Design review of a minibinder against an Anoxybacillus TetR regulator

The target is a TetR family transcriptional regulator from Anoxybacillus, possibly a single domain of it. Its site is a mostly helical, largely hydrophobic surface.

Target sequence: MKRERQKKQTRILLQQTALHLFQKQGYEQTTILQITNEAGVAKGTFFNYFRTKEEVLQSVFFSRIESICQKTMNSNNDWHKKSIPYLMS

Starting design, 79 residues: MSEKEKFKERIKIILELVERFGGSLHKDYEEAKKKLKEMFKKKKKKEKEDPEFRDLVNEVFNEAIELGESIFGKKDENQ

Predicted complex (target, then binder):
Amino acid sequence: MKRERQKKQTRILLQQTALHLFQKQGYEQTTILQITNEAGVAKGTFFNYFRTKEEVLQSVFFSRIESICQKTMNSNNDWHKKSIPYLMS
Amino acid sequence: MSEKEKFKERIKIILELVERFGGSLHKDYEEAKKKLKEMFKKKKKKEKEDPEFRDLVNEVFNEAIELGESIFGKKDENQ
């Protein structure tokens, strides 16, 4: 659905923007307003996805590691290709 | 439980550990980092019989530490 894809894209944009600002100027010095301004969205949009700056920080870590795990899970989602060589040998 | 579902559960545990680490960093970065190192060392030891998963645990740990340093490290990584 277009709505669900757009929501995912906006959430990712906010995460990436927040991460950039956290790295550039520090976690404590980054405000929600700065994140929304840099992302090009209204301040209220932030609260559709995150309750706090801490939740954004948690989500940044989760998303980074999920990406790493997803690459491995994609390889393991093809169980027949990875498992078959071992089983057939 | 299938081996595929067992693998997903192991991944879920790792994701929860990293998410908790990320959430605790702003309070005491060095203590959070120490706790993460201890938990991953224990997790890596339990997974020694699965080299692919052990390698994933190592990669996840290294990335989590690097990400935390990039945000809370007061050294060259903030530049």
């Amino acid at each position: 659905m277009k709505r669900e894809r757009q929501k995912k894209q906006t959430r990712i944009l906010l995460q990436q923007t927040a991460l950039h600002l956290f790295q550039k100027q520090g976690y404590e010095q980054t405000t929600i307003l700065q994140i929304t301004n840099e992302a090009g969205v209204a301040k209220g949009t932030f609260f559709n996805y995150f309750r706090t700056k801490e939740e954004v920080l948690q989500s940044v870590f989760f998303s980074r590691i999920e990406s790493i795990c997803q690459k491995t899970m994609n390889s393991n989602n093809d169980w027949h290709k990875k498992s078959i060589p071992y089983l057939m040998s | 439980m299938s081996e595929k579902e067992k693998f997903k559960e192991r991944i879920k545990i790792i994701l929860e550990l990293v998410e908790r680490f990320g959430g605790s960093l702003h309070k005491d970065y060095e203590e959070a980092k120490k706790k993460l190192k201890e938990m991953f060392k224990k997790k890596k030891k339990k997974e020694k019989e699965d080299p692919e998963f052990r390698d994933l645990v190592n990669e996840v740990f290294n990335e989590a530490i690097e990400l935390g340093e990039s945000i809370f490290g007061k050294k060259d990584e903030n530049q």

The binder's first and third helices cover target F61, F62, I65, C69 and M73. Binder E63 forms a salt bridge with target R64, and binder S70 hydrogen-bonds to target Q23. All structures and outcomes here are computed predictions, plausible but untested by experiment. Each variant makes substitutions in the working design, the best binder so far, and is compared with it.

1. L15A shortens a leucine lying against target F62, I65 and E66, while G22R replaces a glycine grazing target L57, Q58 and F61. The variant is predicted to bind worse. The binder shifts, with A15 meeting target L87 and R22 meeting target Q58. Lost hydrophobic bulk or crowding by arginine could be responsible.

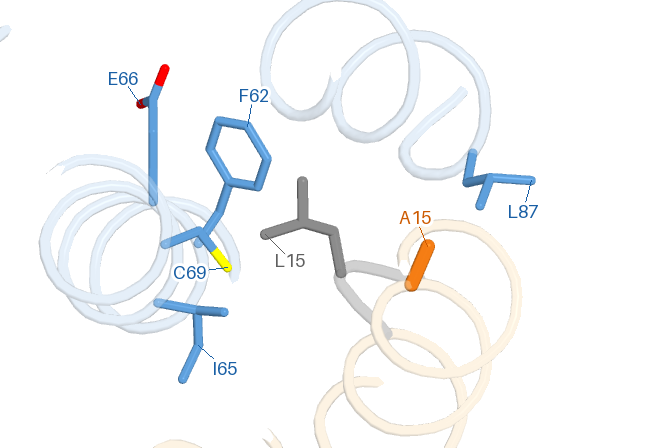
L15A near target F62, I65, E66 and L87, with the old side chain gray, the new one orange and target residues blue. The close-ups each come from a single predicted structure, whose polar contacts are dashed; the text follows the consensus of the predictions, so the two can differ.

2. I11W enlarges a side chain resting on target C69 and M73, and S70N changes the partner of target Q23. The modelled interaction gets weaker. Tryptophan trades target M73 for W79 and I84, asparagine loses the hydrogen bond, and binder L15 leaves target I65 and E66. Either larger residue may disturb the fit.

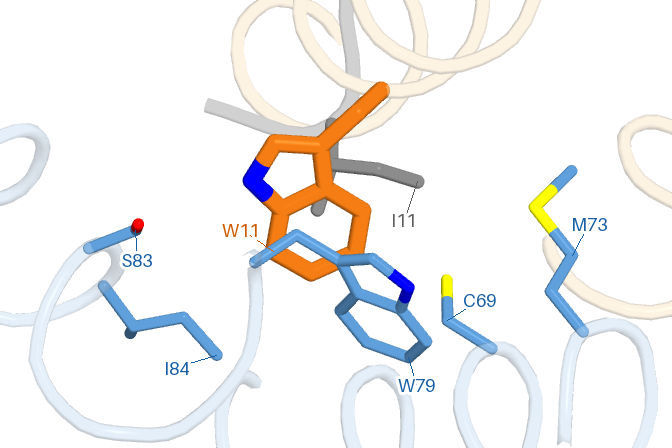
I11W among target C69, M73, W79 and I84.

3. I11V trims the same isoleucine, alongside L17I and D28N away from the interface. The combination is predicted to be neutral and is not kept. Valine retains target C69 but gives up M73, suggesting that a smaller beta-branched residue suffices.

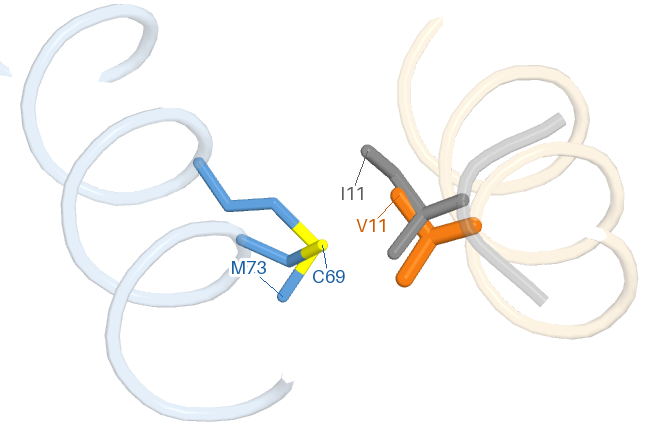
I11V beside target C69 and M73.

4. E52K reverses a charge at the fringe of target N76, and A64L enlarges an alanine that scarcely reaches target F61 and I65. This variant is predicted to bind better and becomes the working design. Lysine hydrogen-bonds to target N76, while leucine settles against target I65. The new donor, fuller hydrophobic packing or both may account for the gain.

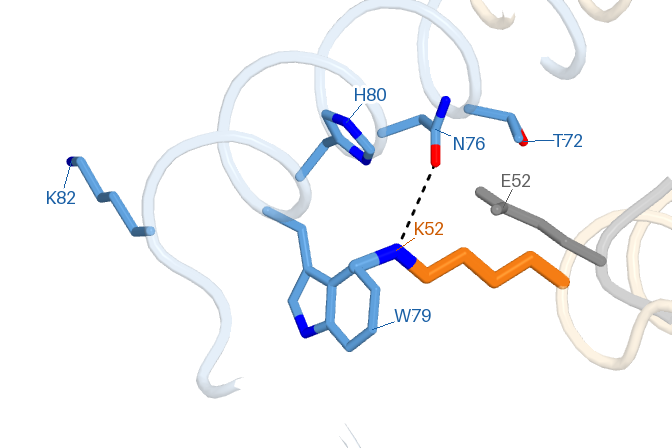
E52K near target T72, N76 and W79.

5. K8E replaces a lysine lying on target M73, while E9K and Y29P alter positions without stable target contacts. The result is a predicted loss. Binder E8 leaves target M73, and binder F7 leaves target T72. Proline may also destabilize the second helix, since it lacks a backbone hydrogen-bond donor.

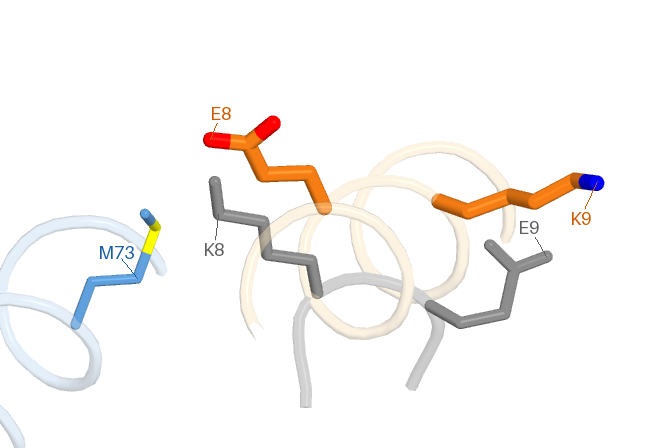
K8E and E9K with target M73.

6. A32Q and F40L change second-helix residues that lie off the interface. Together they are predicted to be deleterious. Neither new residue engages the target, and binder L64 even adds target F61, so the contacts do not explain the result.

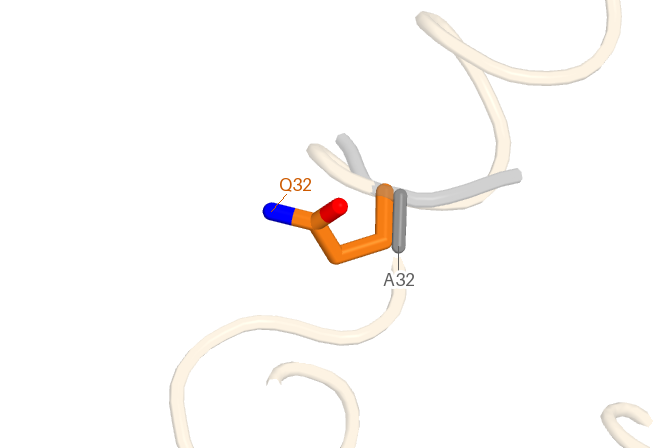
A32Q, with no target residue close enough to show.

7. K52M replaces the donor to target N76, G68Y replaces a glycine skimming target F61, and E3N lies outside the interface. The variant is inferior by the score. Methionine touches target N76 without the hydrogen bond, tyrosine meets target F61, and binder H26 loses target Y27. The added ring may not compensate for those losses.

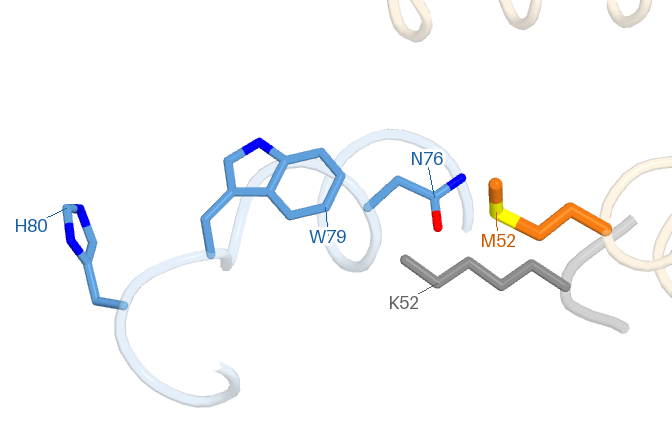
K52M near target N76, W79 and H80.

8. I11L moves the branch point of the residue on target C69 and M73, and F72L removes a ring from target Y27 and L57. The predicted loss is large. The binder can no longer be placed reliably, so its new contacts are unknown. Shape, beyond hydrophobicity, probably matters at one or both positions.

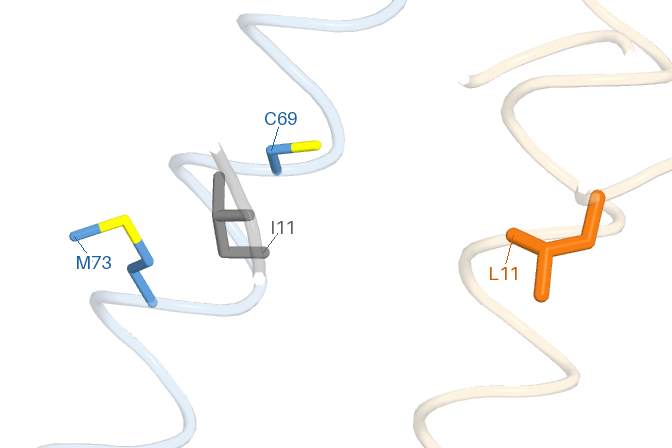
I11L laid onto the earlier design's pose, with target C69 and M73.

9. F7L shrinks a residue touching target T72, M73 and N76, and L67T alters one touching target L19, F61 and R64. E3D is off the interface. The modelled interaction weakens. Binder L7 loses target N76 and binder T67 loses target L19. Short, polar threonine plausibly suits this greasy patch poorly, although its effect is not isolated.

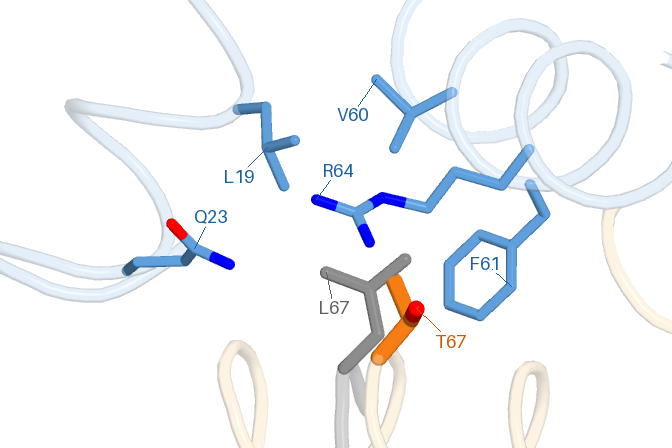
L67T among target L19, Q23, V60, F61 and R64.

10. F7Y adds a hydroxyl beside target T72, M73 and N76, I11M alters the contact with target C69 and M73, and L56M that with target C69 and T72. The variant is predicted to bind worse. Binder M56 preserves its contacts, but the tyrosine keeps only target M73 and binder M11 moves to target W79. The first-helix changes therefore seem the likelier cause.

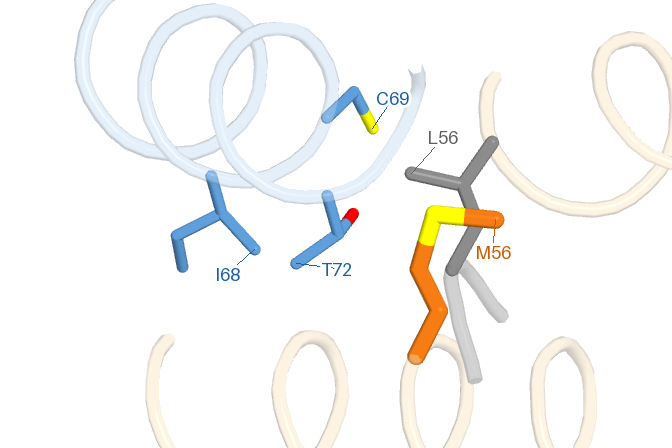
L56M against target I68, C69 and T72.

11. V60A shortens a valine on target I65, K75E reverses a charge just within reach of target Q29, and K43L changes a noncontacting residue. The modelled interaction gets much weaker. The binder shifts: A60 meets target I68, while binder F7 loses target T72 and M73 and binder I11 loses target C69. This displacement probably matters, but no single substitution can be blamed.

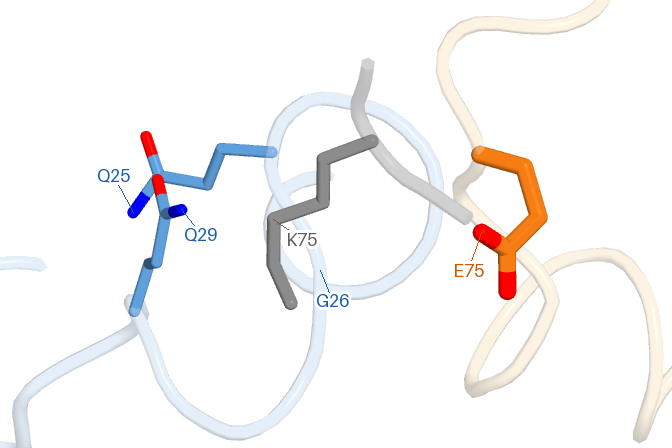
K75E near target Q25, G26 and Q29.

12. V60A again shortens the valine on target I65, now with F40L and E47H outside the interface. The combination is predicted to be beneficial, and all three are carried forward. Alanine only brushes target I65 and I68, while binder V18, L64 and L67 gain target F62, F61 and V60, respectively. The helices may settle differently, though other contacts are lost. Both V60A and F40L appeared in losing variants, so context seems important.

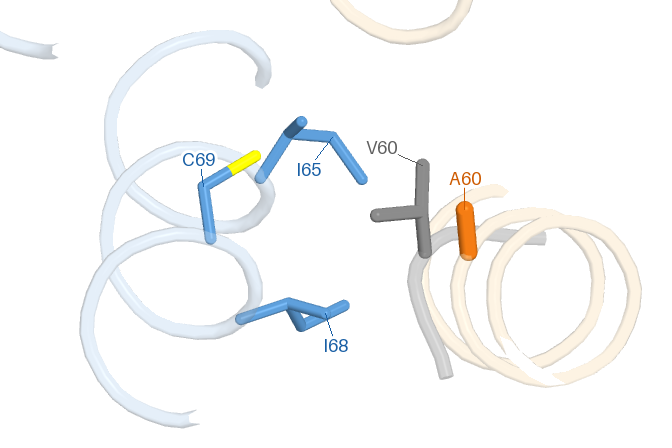
V60A beside target I65, I68 and C69.

13. F7M removes the ring now resting on target T72, M73 and H80, while K43L and N62D change noncontacting positions. This variant is far inferior by the score. It adopts a different pose, with binder M7 disengaged and binder L43 on target C69 and T72. Removing an aromatic anchor while adding a hydrophobic residue elsewhere may favor a competing orientation.

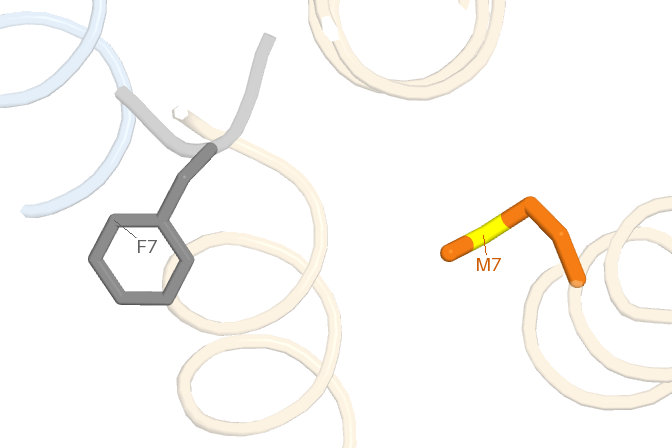
F7M, with the old binder laid onto the new pose and no target residue nearby.

14. F7W enlarges that same ring, and L15I reshapes a leucine currently touching target L87 and M88. Predicted binding is about the same, and the working design stays. Tryptophan holds target T72 and M73, isoleucine grazes target F62, and binder I11 regains target M73. A large aromatic residue appears acceptable at binder position 7.

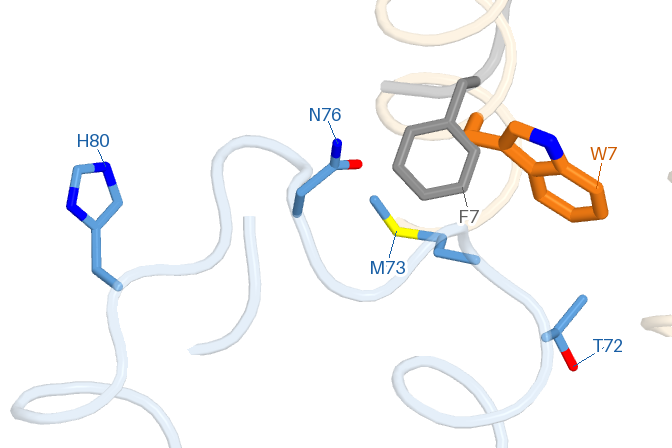
F7W near target T72, M73, N76 and H80.

15. I14L changes a residue in marginal contact with target I65 and C69, accompanied by I13E and L17I off the interface. The outcome is a predicted gain, and all three join the working design. Binder L14 now rests on target I65, and binder K4, K8 and I11 gain target M73. Leucine may help seat the first helix, although the other substitutions could contribute.

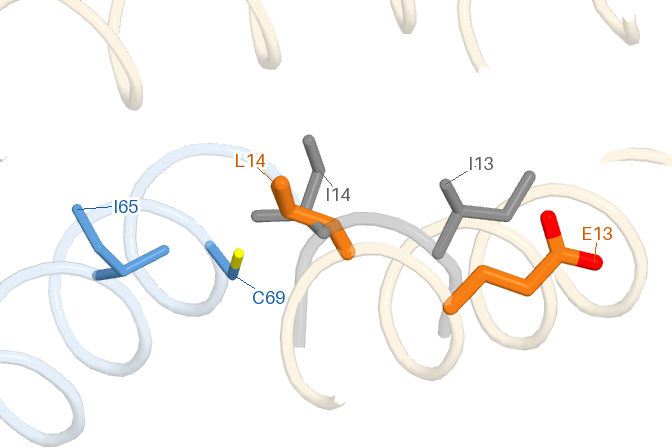
I14L and I13E with target I65 and C69.

16. K8E reverses the charge beside target M73, with M39E and K41E at noncontacting second-helix positions. The set is predicted to be neutral and is not adopted. Binder E8 keeps target M73, perhaps through its methylene groups, while binder L14 loses target I65.

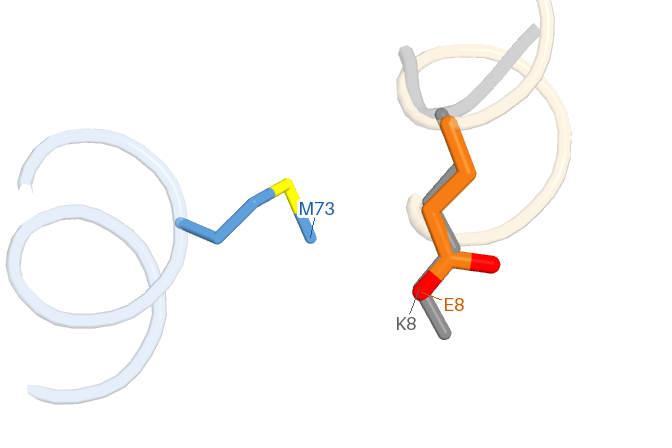
K8E beside target M73.

17. K8E again replaces the lysine on target M73, this time with E38K and K41E away from the target. The modelled interaction is essentially unchanged, and the working design stands. Glutamate still touches target M73, so that contact does not appear to require a positive charge.

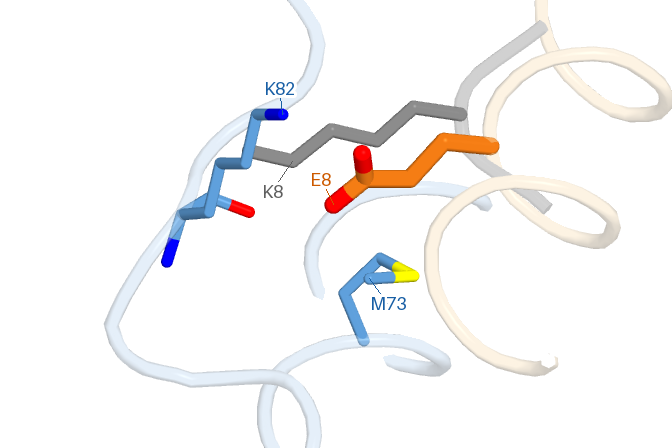
K8E with target M73 and K82.

18. K8E, at the same contact with target M73, is paired with K42A off the interface. The variant is predicted to bind far worse. The pose shifts, the glutamate disengages, binder K4 loses target M73 and W79, and binder F7 loses target T72. Since K8E was tolerated in the previous two variants, K42A or the pairing may be responsible.

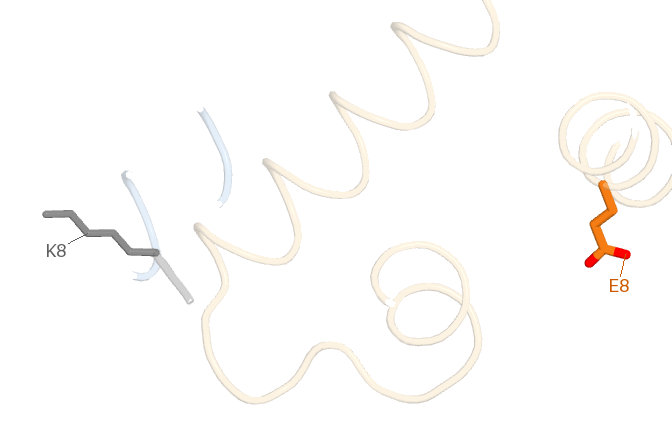
K8E, with the old binder laid onto the new pose and no target residue nearby.

19. E16K, K42A and K43L all change residues without lasting target contacts. The predicted effect is neutral, and none is kept. The new side chains stay off the target, though binder L14 loses target I65. K42A and K43L are tolerated here, suggesting that their earlier losses depended on the surrounding sequence.

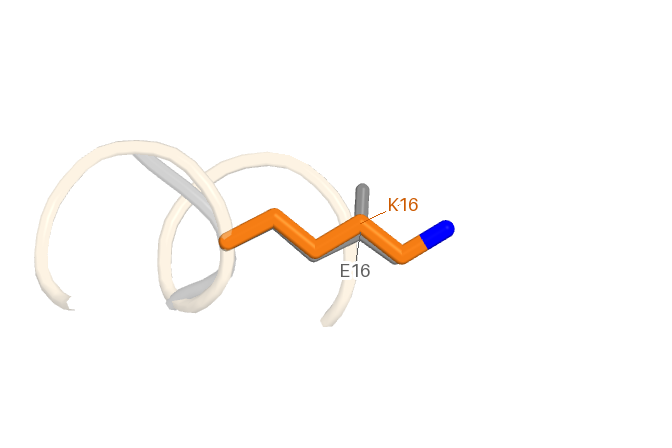
E16K, with no target residue close enough to show.

The best design is variant 15, which carries I13E, I14L, L17I, F40L, E47H, E52K, V60A and A64L. It is predicted to bind far better than the starting design, and its interface is modelled with confidence.

Final design: MSEKEKFKERIKELLEIVERFGGSLHKDYEEAKKKLKEMLKKKKKKHKEDPKFRDLVNEAFNELIELGESIFGKKDENQ

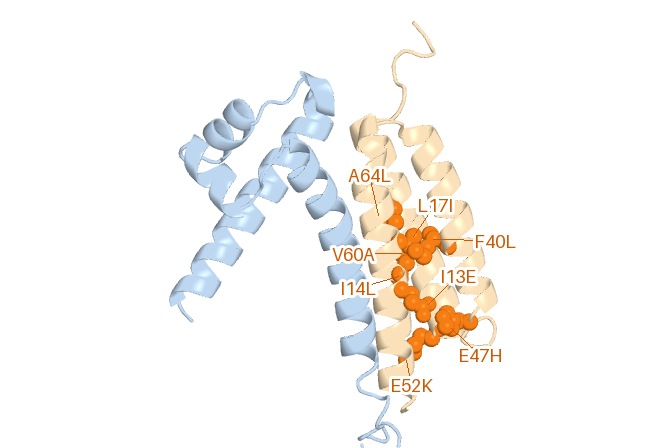
The final complex, with the target pale blue, the binder pale orange and side chains that differ from the start as orange spheres.

The predictions favor two helices presenting a continuous hydrophobic face. At its center, binder L14, L15, V18, F21, L25 and L64 cover target F61, F62 and I65, with room for a small alanine at binder position 60. Toward target C69 and M73, they favor phenylalanine or tryptophan at binder position 7 and a beta-branched residue at 11. At the other end, binder L67, I71 and aromatic F72 cover target L19, F22, Y27 and L57. Binder K52, E63 and S70 supply polar partners for target N76, R64 and Q23, respectively.

The predictions discourage shrinking binder positions 7, 15, 67 or 72, giving up the hydrogen bonds at 52 and 70, placing bulky residues at glycines 22 and 68, and putting proline in the second helix. Each preference comes from substitutions made in groups, so it is best rechecked in any new combination, even when the accompanying changes lie away from the target.